The target was an HTH domain-containing protein from Peribacillus, or possibly one domain of it: MGLLVIGIPSTDANERVSAITQALNNEFGIPVETISLFSNLESEDIKKFMKENDSLSIEKRYKLAVTVLFLHYICK

The starting binder was a 114-residue nanobody (VHH): QVQLVETGGGLVQPGGSLRLSCTASGFTLSGDTVTWYRQAPGKQRELVAVIIGDGGLTNYTDSVRGRFTISRDNTKNMVYLQMNSLKPEDTAVYYCNVSFRSSWGQGTQVTVSS

The site comprised a short target loop, G29 to P31, and the helical surface around it. From the binder's CDR1, T33 lay against target I30. In CDR3, S99 hydrogen-bonded to the backbone of target G29, and F100 covered target F28 and G29. Framework L47 met target E33, while CDR2 set V50 against target T34, I52 against F38, L57 against F38 and F70, and N59 against L37 and F38.

Numbering runs sequentially along each chain, with no antibody scheme. Every structure and effect on binding described here was computed, and none was measured at the bench.

## Mutant 1: G55S

With G55S installed, the nanobody was predicted to be a better binder, and it became the running best. The CDR2 glycine had made no lasting target contact, whereas serine grazed target I74, and binder I52 now reached target I30. Serine may have helped by restricting a flexible loop.

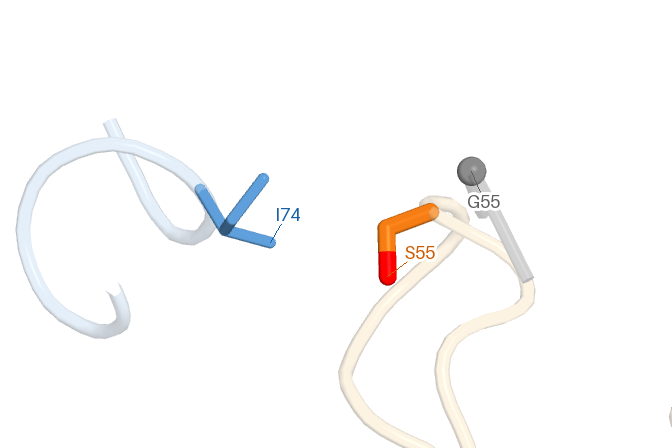
G55S beside target I74, with the old residue in gray, the new in orange and the target in blue. Throughout, dashed lines are the polar contacts of just the one model drawn; the text goes by what most predictions agree on, which may be fewer bonds.

## Mutant 2: F100G

F100G was predicted to loosen binding and was dropped. In the running best, this CDR3 ring rested on target E27, F28 and G29; glycine only brushed G29. Lost surface and a floppier backbone could both have contributed.

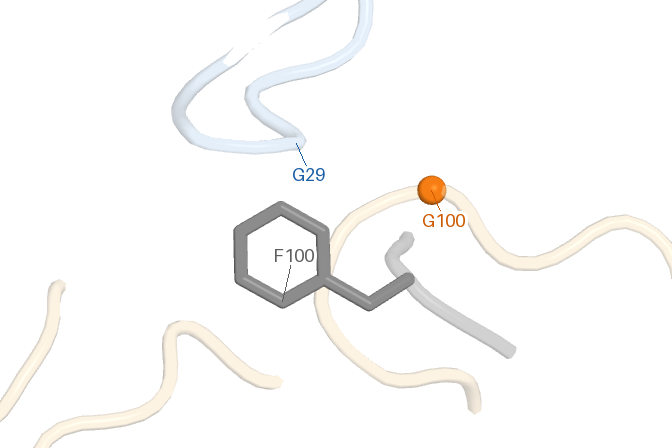
F100G near target G29, with the old binder laid onto the new pose.

## Mutant 3: S55I and L57G

The pair S55I and L57G was computed to lower affinity. Isoleucine sat more firmly on target I74, but glycine traded leucine's hold on target F38 and F70 for glancing contact with F38 and I74. Binder V50 gained target F38, while I52 lost target I30. Stripping leucine from an aromatic patch was plausibly costly, though the two CDR2 changes were not separated. Neither was kept.

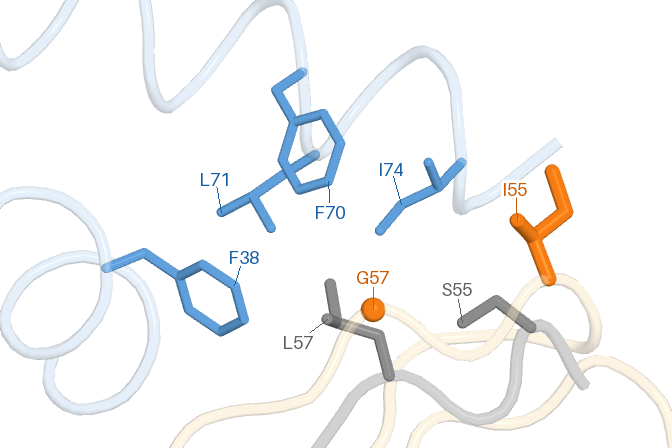
S55I and L57G with target F38, F70, L71 and I74.

## Mutant 4: T33V

With T33V in CDR1, the predicted binder was inferior, so threonine stayed. Valine still lay against target I30, but binder I52 no longer did. Since the two side chains are nearly the same size, the threonine hydroxyl may have helped position its neighbours.

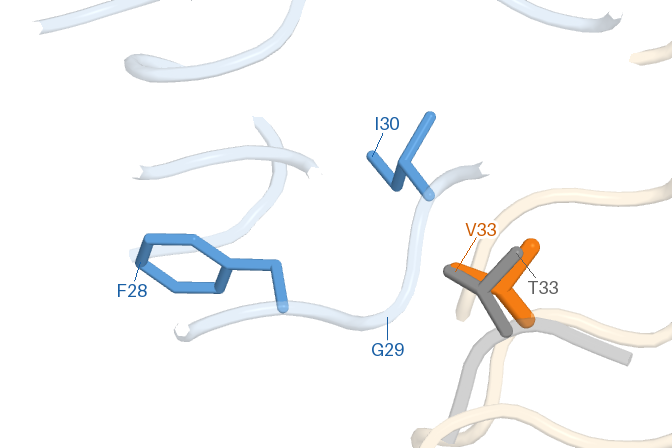
T33V with target F28, G29 and I30.

## Mutant 5: S99L

S99L was predicted to bind far more loosely and was discarded. Serine had nestled against target G29 and hydrogen-bonded to its backbone. The mutant could not be placed reliably on the target, so crowding of that loop by leucine is only an inference.

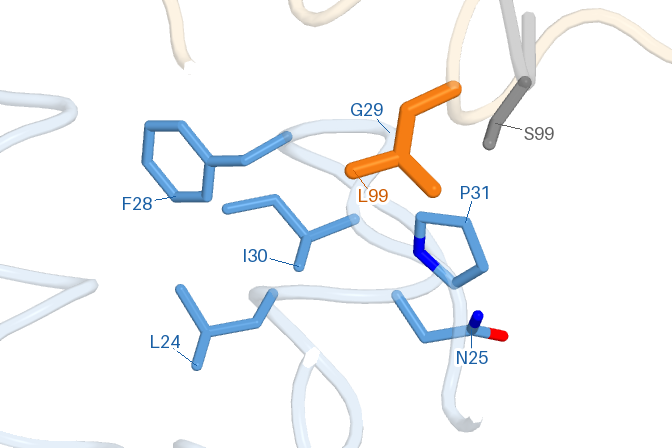
S99L laid onto the earlier design's pose, with target L24, N25 and F28 through P31.

## Mutant 6: V50F

Variant V50F came out as strongly affinity-lowering in the prediction and was not kept. Valine had rested on T34 in a target helix; with phenylalanine, no dependable binding mode emerged. The ring was probably too large for the space between CDR2 and that helix.

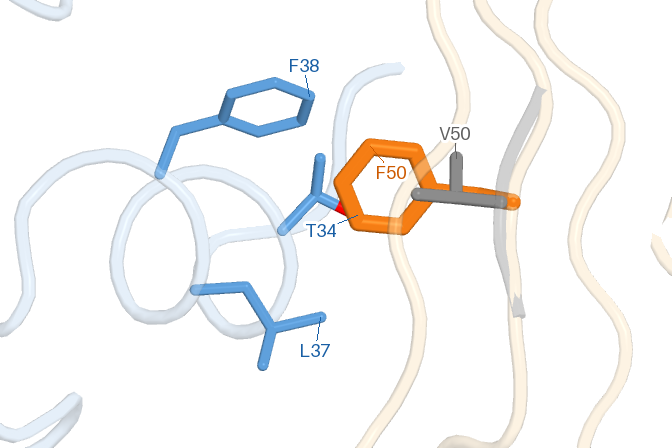
V50F superposed on the earlier design's pose, with target T34, L37 and F38.

## Mutant 7: S55L

Carrying S55L, the nanobody was modelled as a poorer binder, and serine remained. Leucine skimmed target I74 just as serine had, so the extra hydrophobic surface bought no firmer contact. The contacts did not explain why it fared worse.

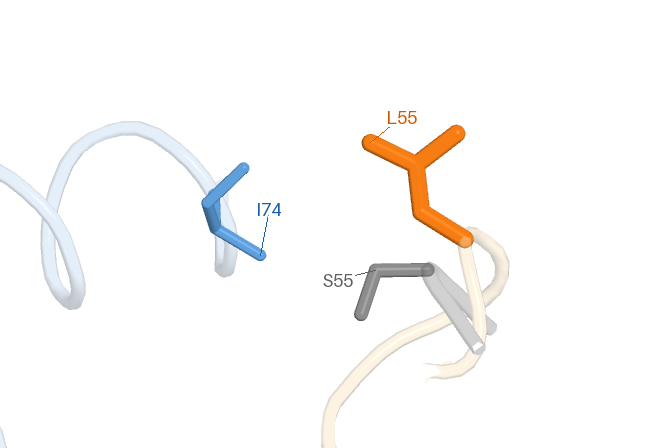
S55L next to target I74.

## Mutant 8: T33L and F100R

Together, T33L and F100R weakened predicted binding, and both were dropped. Leucine left target I30 for a faint contact with L71, and arginine kept only a light touch on target F28 where phenylalanine had spanned E27 to G29. Binder V50 moved from target T34 to F38, and I52 lost target I30. The whole binder seemed to have shifted, and neither change could be blamed alone.

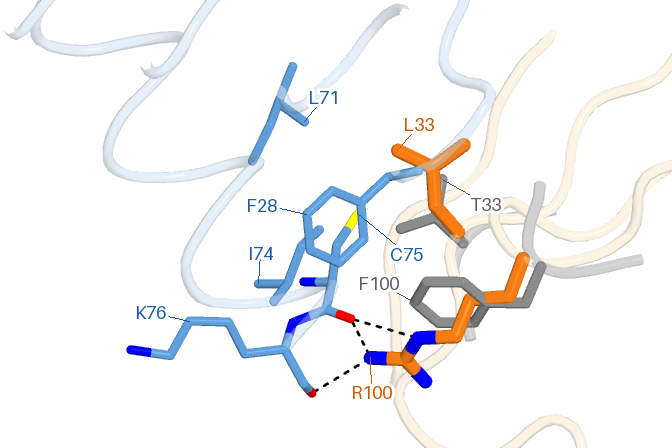
T33L and F100R with target F28, L71 and I74 through K76, the old binder laid onto the new pose.

## Mutant 9: F100N

F100N was computed to enhance affinity and joined G55S in the running best. Asparagine stayed against target G29 while giving up the ring's contacts with E27 and F28, so the contacts did not account for the gain. A modest polar side chain may suit the backbone of this loop better than a ring, while offering more than glycine.

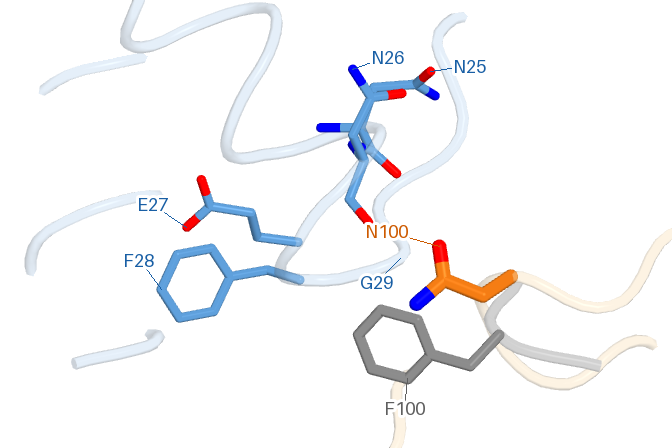
F100N alongside target N25 through G29.

## Mutant 10: N59L

With N59L in place, the nanobody was predicted to be a much poorer binder, and the change was dropped. The CDR2 asparagine had lain across target L37 and F38, whereas the mutant's placement was uncertain. Leucine is similar in size and might seem suited to those hydrophobic neighbours, which suggests that the amide's polarity or flat shape mattered.

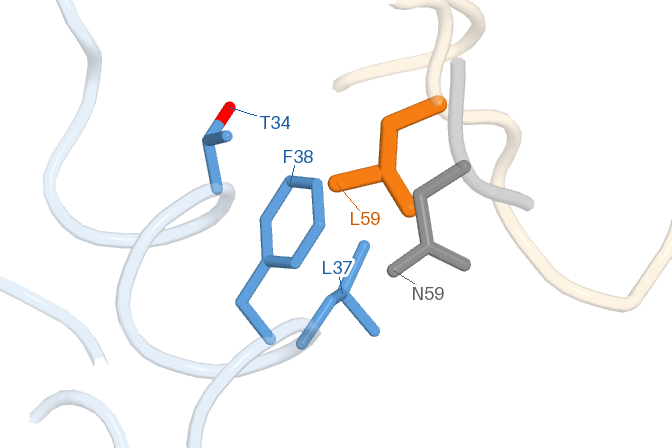
N59L with target T34, L37 and F38.

## Mutant 11: D54A and L57Y

D54A with L57Y was predicted to bind more tightly, and both entered the running best. Alanine lightly touched target K76, where aspartate had made no persistent contact. Tyrosine kept leucine's contacts with target F38 and F70 and extended to I74. Around them, binder I52 gained target I74 and C75, and S55 formed a hydrogen bond to the I74 backbone.

A broad ring would suit this hydrophobic patch, and removing a charge may have let CDR2 settle closer. Neither change was tried alone, so the credit belongs to the pair.

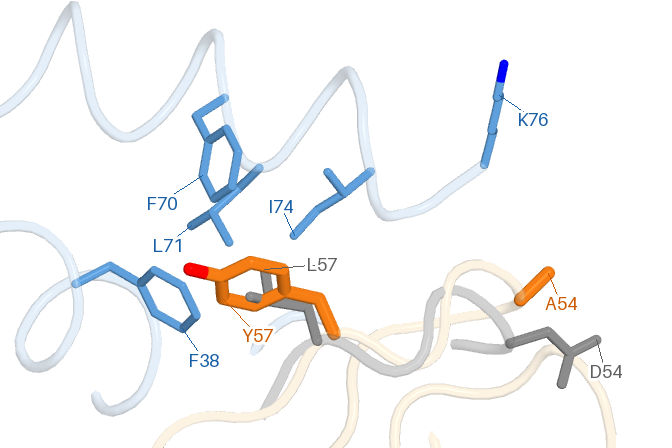
D54A and L57Y with target F38, F70, L71, I74 and K76.

## Mutant 12: S99G

Variant S99G roughly preserved computed affinity and was not adopted. By now serine only grazed target G29. Glycine brushed G29 and P31, and binder N100 gained a hydrogen bond to the backbone of target N25. Taken with S99L, this suggested that smallness mattered more here than the hydroxyl.

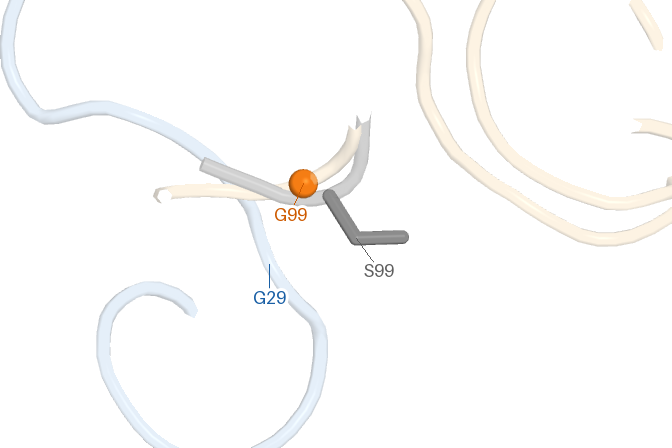
S99G beside target G29.

## Mutant 13: S55L

With S55L installed on the newer running best, the predicted binder was inferior, and serine was retained. Serine had been sitting against target I74 and hydrogen-bonding to its backbone, which a leucine side chain cannot do; only a marginal contact survived. Binder I52 lost target I30 and N100 lost target P31, although S99 gained G29 and P31. Since leucine had also fared worse before that bond appeared, its bulk probably contributed too.

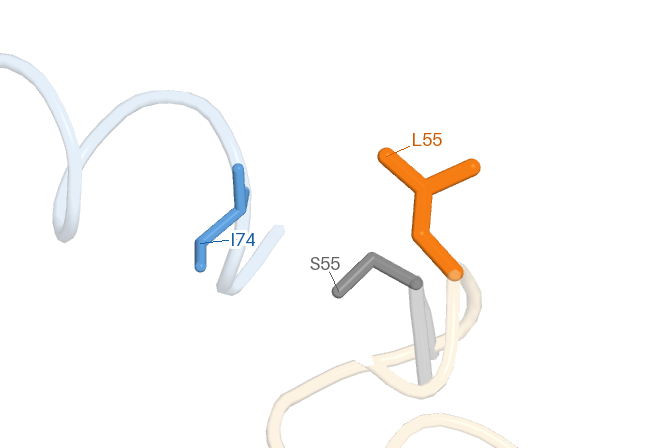
S55L with target I74.

## Mutant 14: T35N

For T35N in CDR1, the prediction was looser binding, and it was set aside. Threonine had only skirted target P31 and T34, whereas asparagine pressed against P31 and hydrogen-bonded to T34. Binder L47 also gained target L37, while N100 lost P31. These apparently richer contacts did not explain the result, though a new hydrogen bond need not repay the cost of taking an amide out of water.

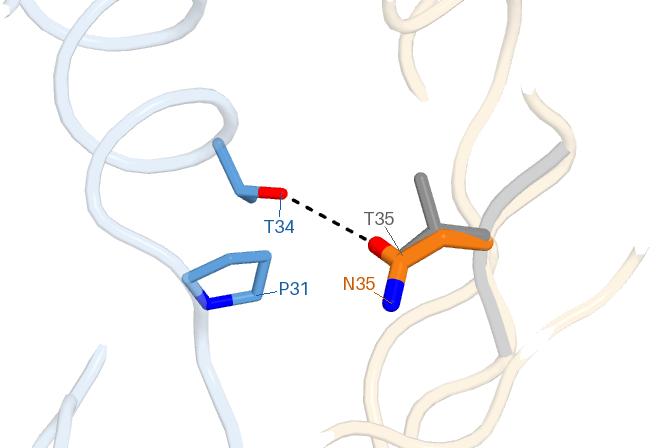
T35N with target P31 and T34.

## Mutant 15: T33V

T33V, made on the current running best, was computed to lower affinity and was dropped. As before, valine preserved the contact with target I30 while binder I52 lost it. The same pattern in two backgrounds strengthened the case for threonine's hydroxyl.

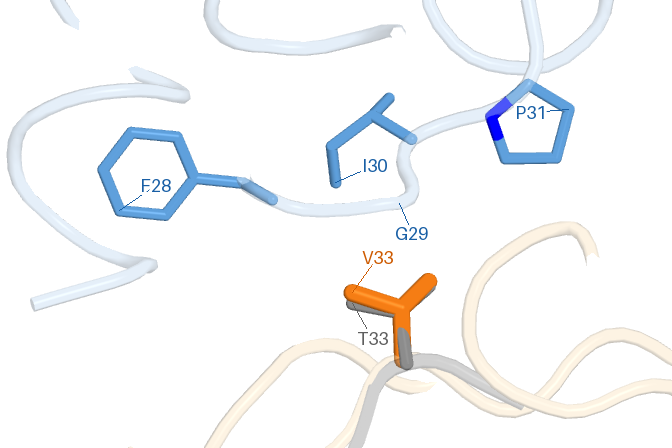
T33V beside target F28 through P31.

## Mutant 16: N100W

With N100W, the nanobody was expected to be a weaker binder, so asparagine stayed. It had been resting on target G29 and P31, and tryptophan found no stable contact at all. Binder S99 closed on target G29 and regained its backbone hydrogen bond, apparently without making up the loss. The indole may have been too large to settle there.

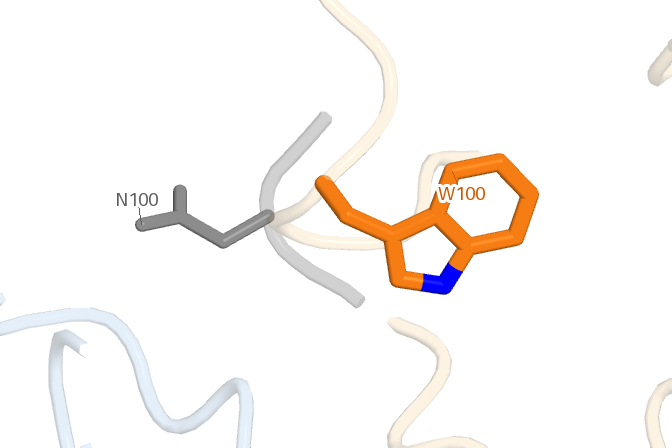
N100W with the old binder laid onto the new pose and no target residue close enough to draw.

## Mutant 17: N59W

N59W was predicted to hold the target far more loosely and was discarded. Asparagine's seat on target L37 and F38 gave way to a complex too uncertain to interpret. Bulk alone seemed an incomplete explanation, because the much smaller leucine had also done badly; both removed the amide.

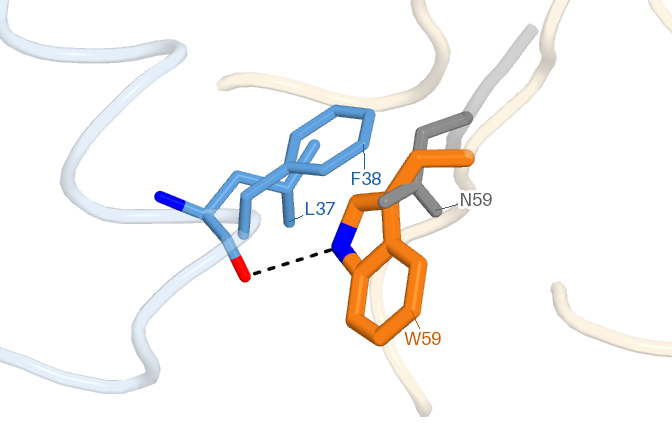
N59W with target L37 and F38.

## Mutant 18: Y57F

Variant Y57F left predicted affinity about the same, and the running best kept tyrosine. Either ring lay against target F38, F70 and I74, implying that the aromatic surface did the work and the hydroxyl added little.

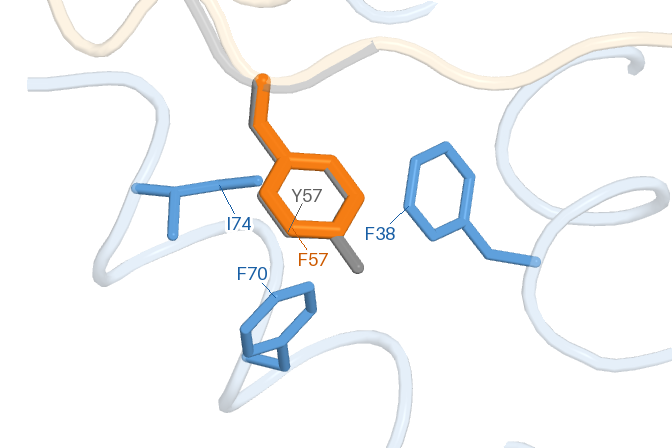
Y57F with target F38, F70 and I74.

## Mutant 19: T33I

With T33I installed, the modelled binder was far inferior, and threonine was kept. Isoleucine held target I30 and reached C75, but binder I52 lost both, and S55 lost its hydrogen bond to the backbone of target I74. The larger, nonpolar side chain appeared to compete with I52 and unseat CDR2.

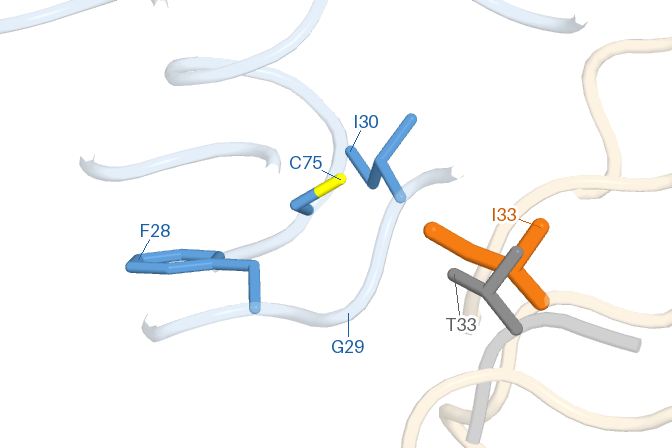
T33I with target F28, G29, I30 and C75.

## The final design

The best design overall was mutant 11: QVQLVETGGGLVQPGGSLRLSCTASGFTLSGDTVTWYRQAPGKQRELVAVIIGASGYTNYTDSVRGRFTISRDNTKNMVYLQMNSLKPEDTAVYYCNVSNRSSWGQGTQVTVSS

It carried D54A, G55S, L57Y and F100N and was predicted to bind far better than the starting nanobody, although confidence in its interface was only moderate.

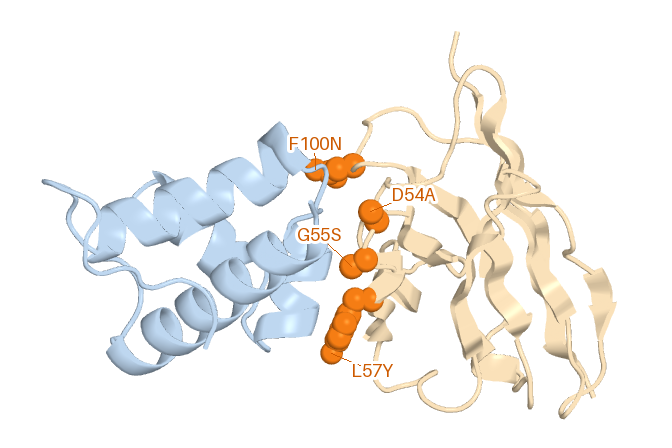
The final complex, with the target pale blue, the binder pale orange and the side chains that differ from the start as orange spheres.

## What this target wants

The predictions favored a binder whose CDR2 covered the target's hydrophobic surface. That meant tyrosine or phenylalanine at binder position 57, against target F38, F70 and I74, and I52 spanning target I30, F38, I74 and C75. Serine was preferred at binder position 55, where it bonded to the backbone of target I74. Alanine at 54 was supported only in combination with Y57.

Elsewhere they favored compact binder residues: T33 on target I30, V50 on target T34, N59 on target L37 and F38, and N100 on target G29 and P31, with serine or glycine at 99 and threonine at 35. Framework Y37 and L47 also met target E33, but were never varied.

The main thing to avoid, by these predictions, was added bulk or hydrophobicity at binder positions 33, 50, 55, 59 and 99, along with glycine or a large ring at 100. Even beside hydrophobic target residues, a small polar side chain often fared better than a greasier replacement.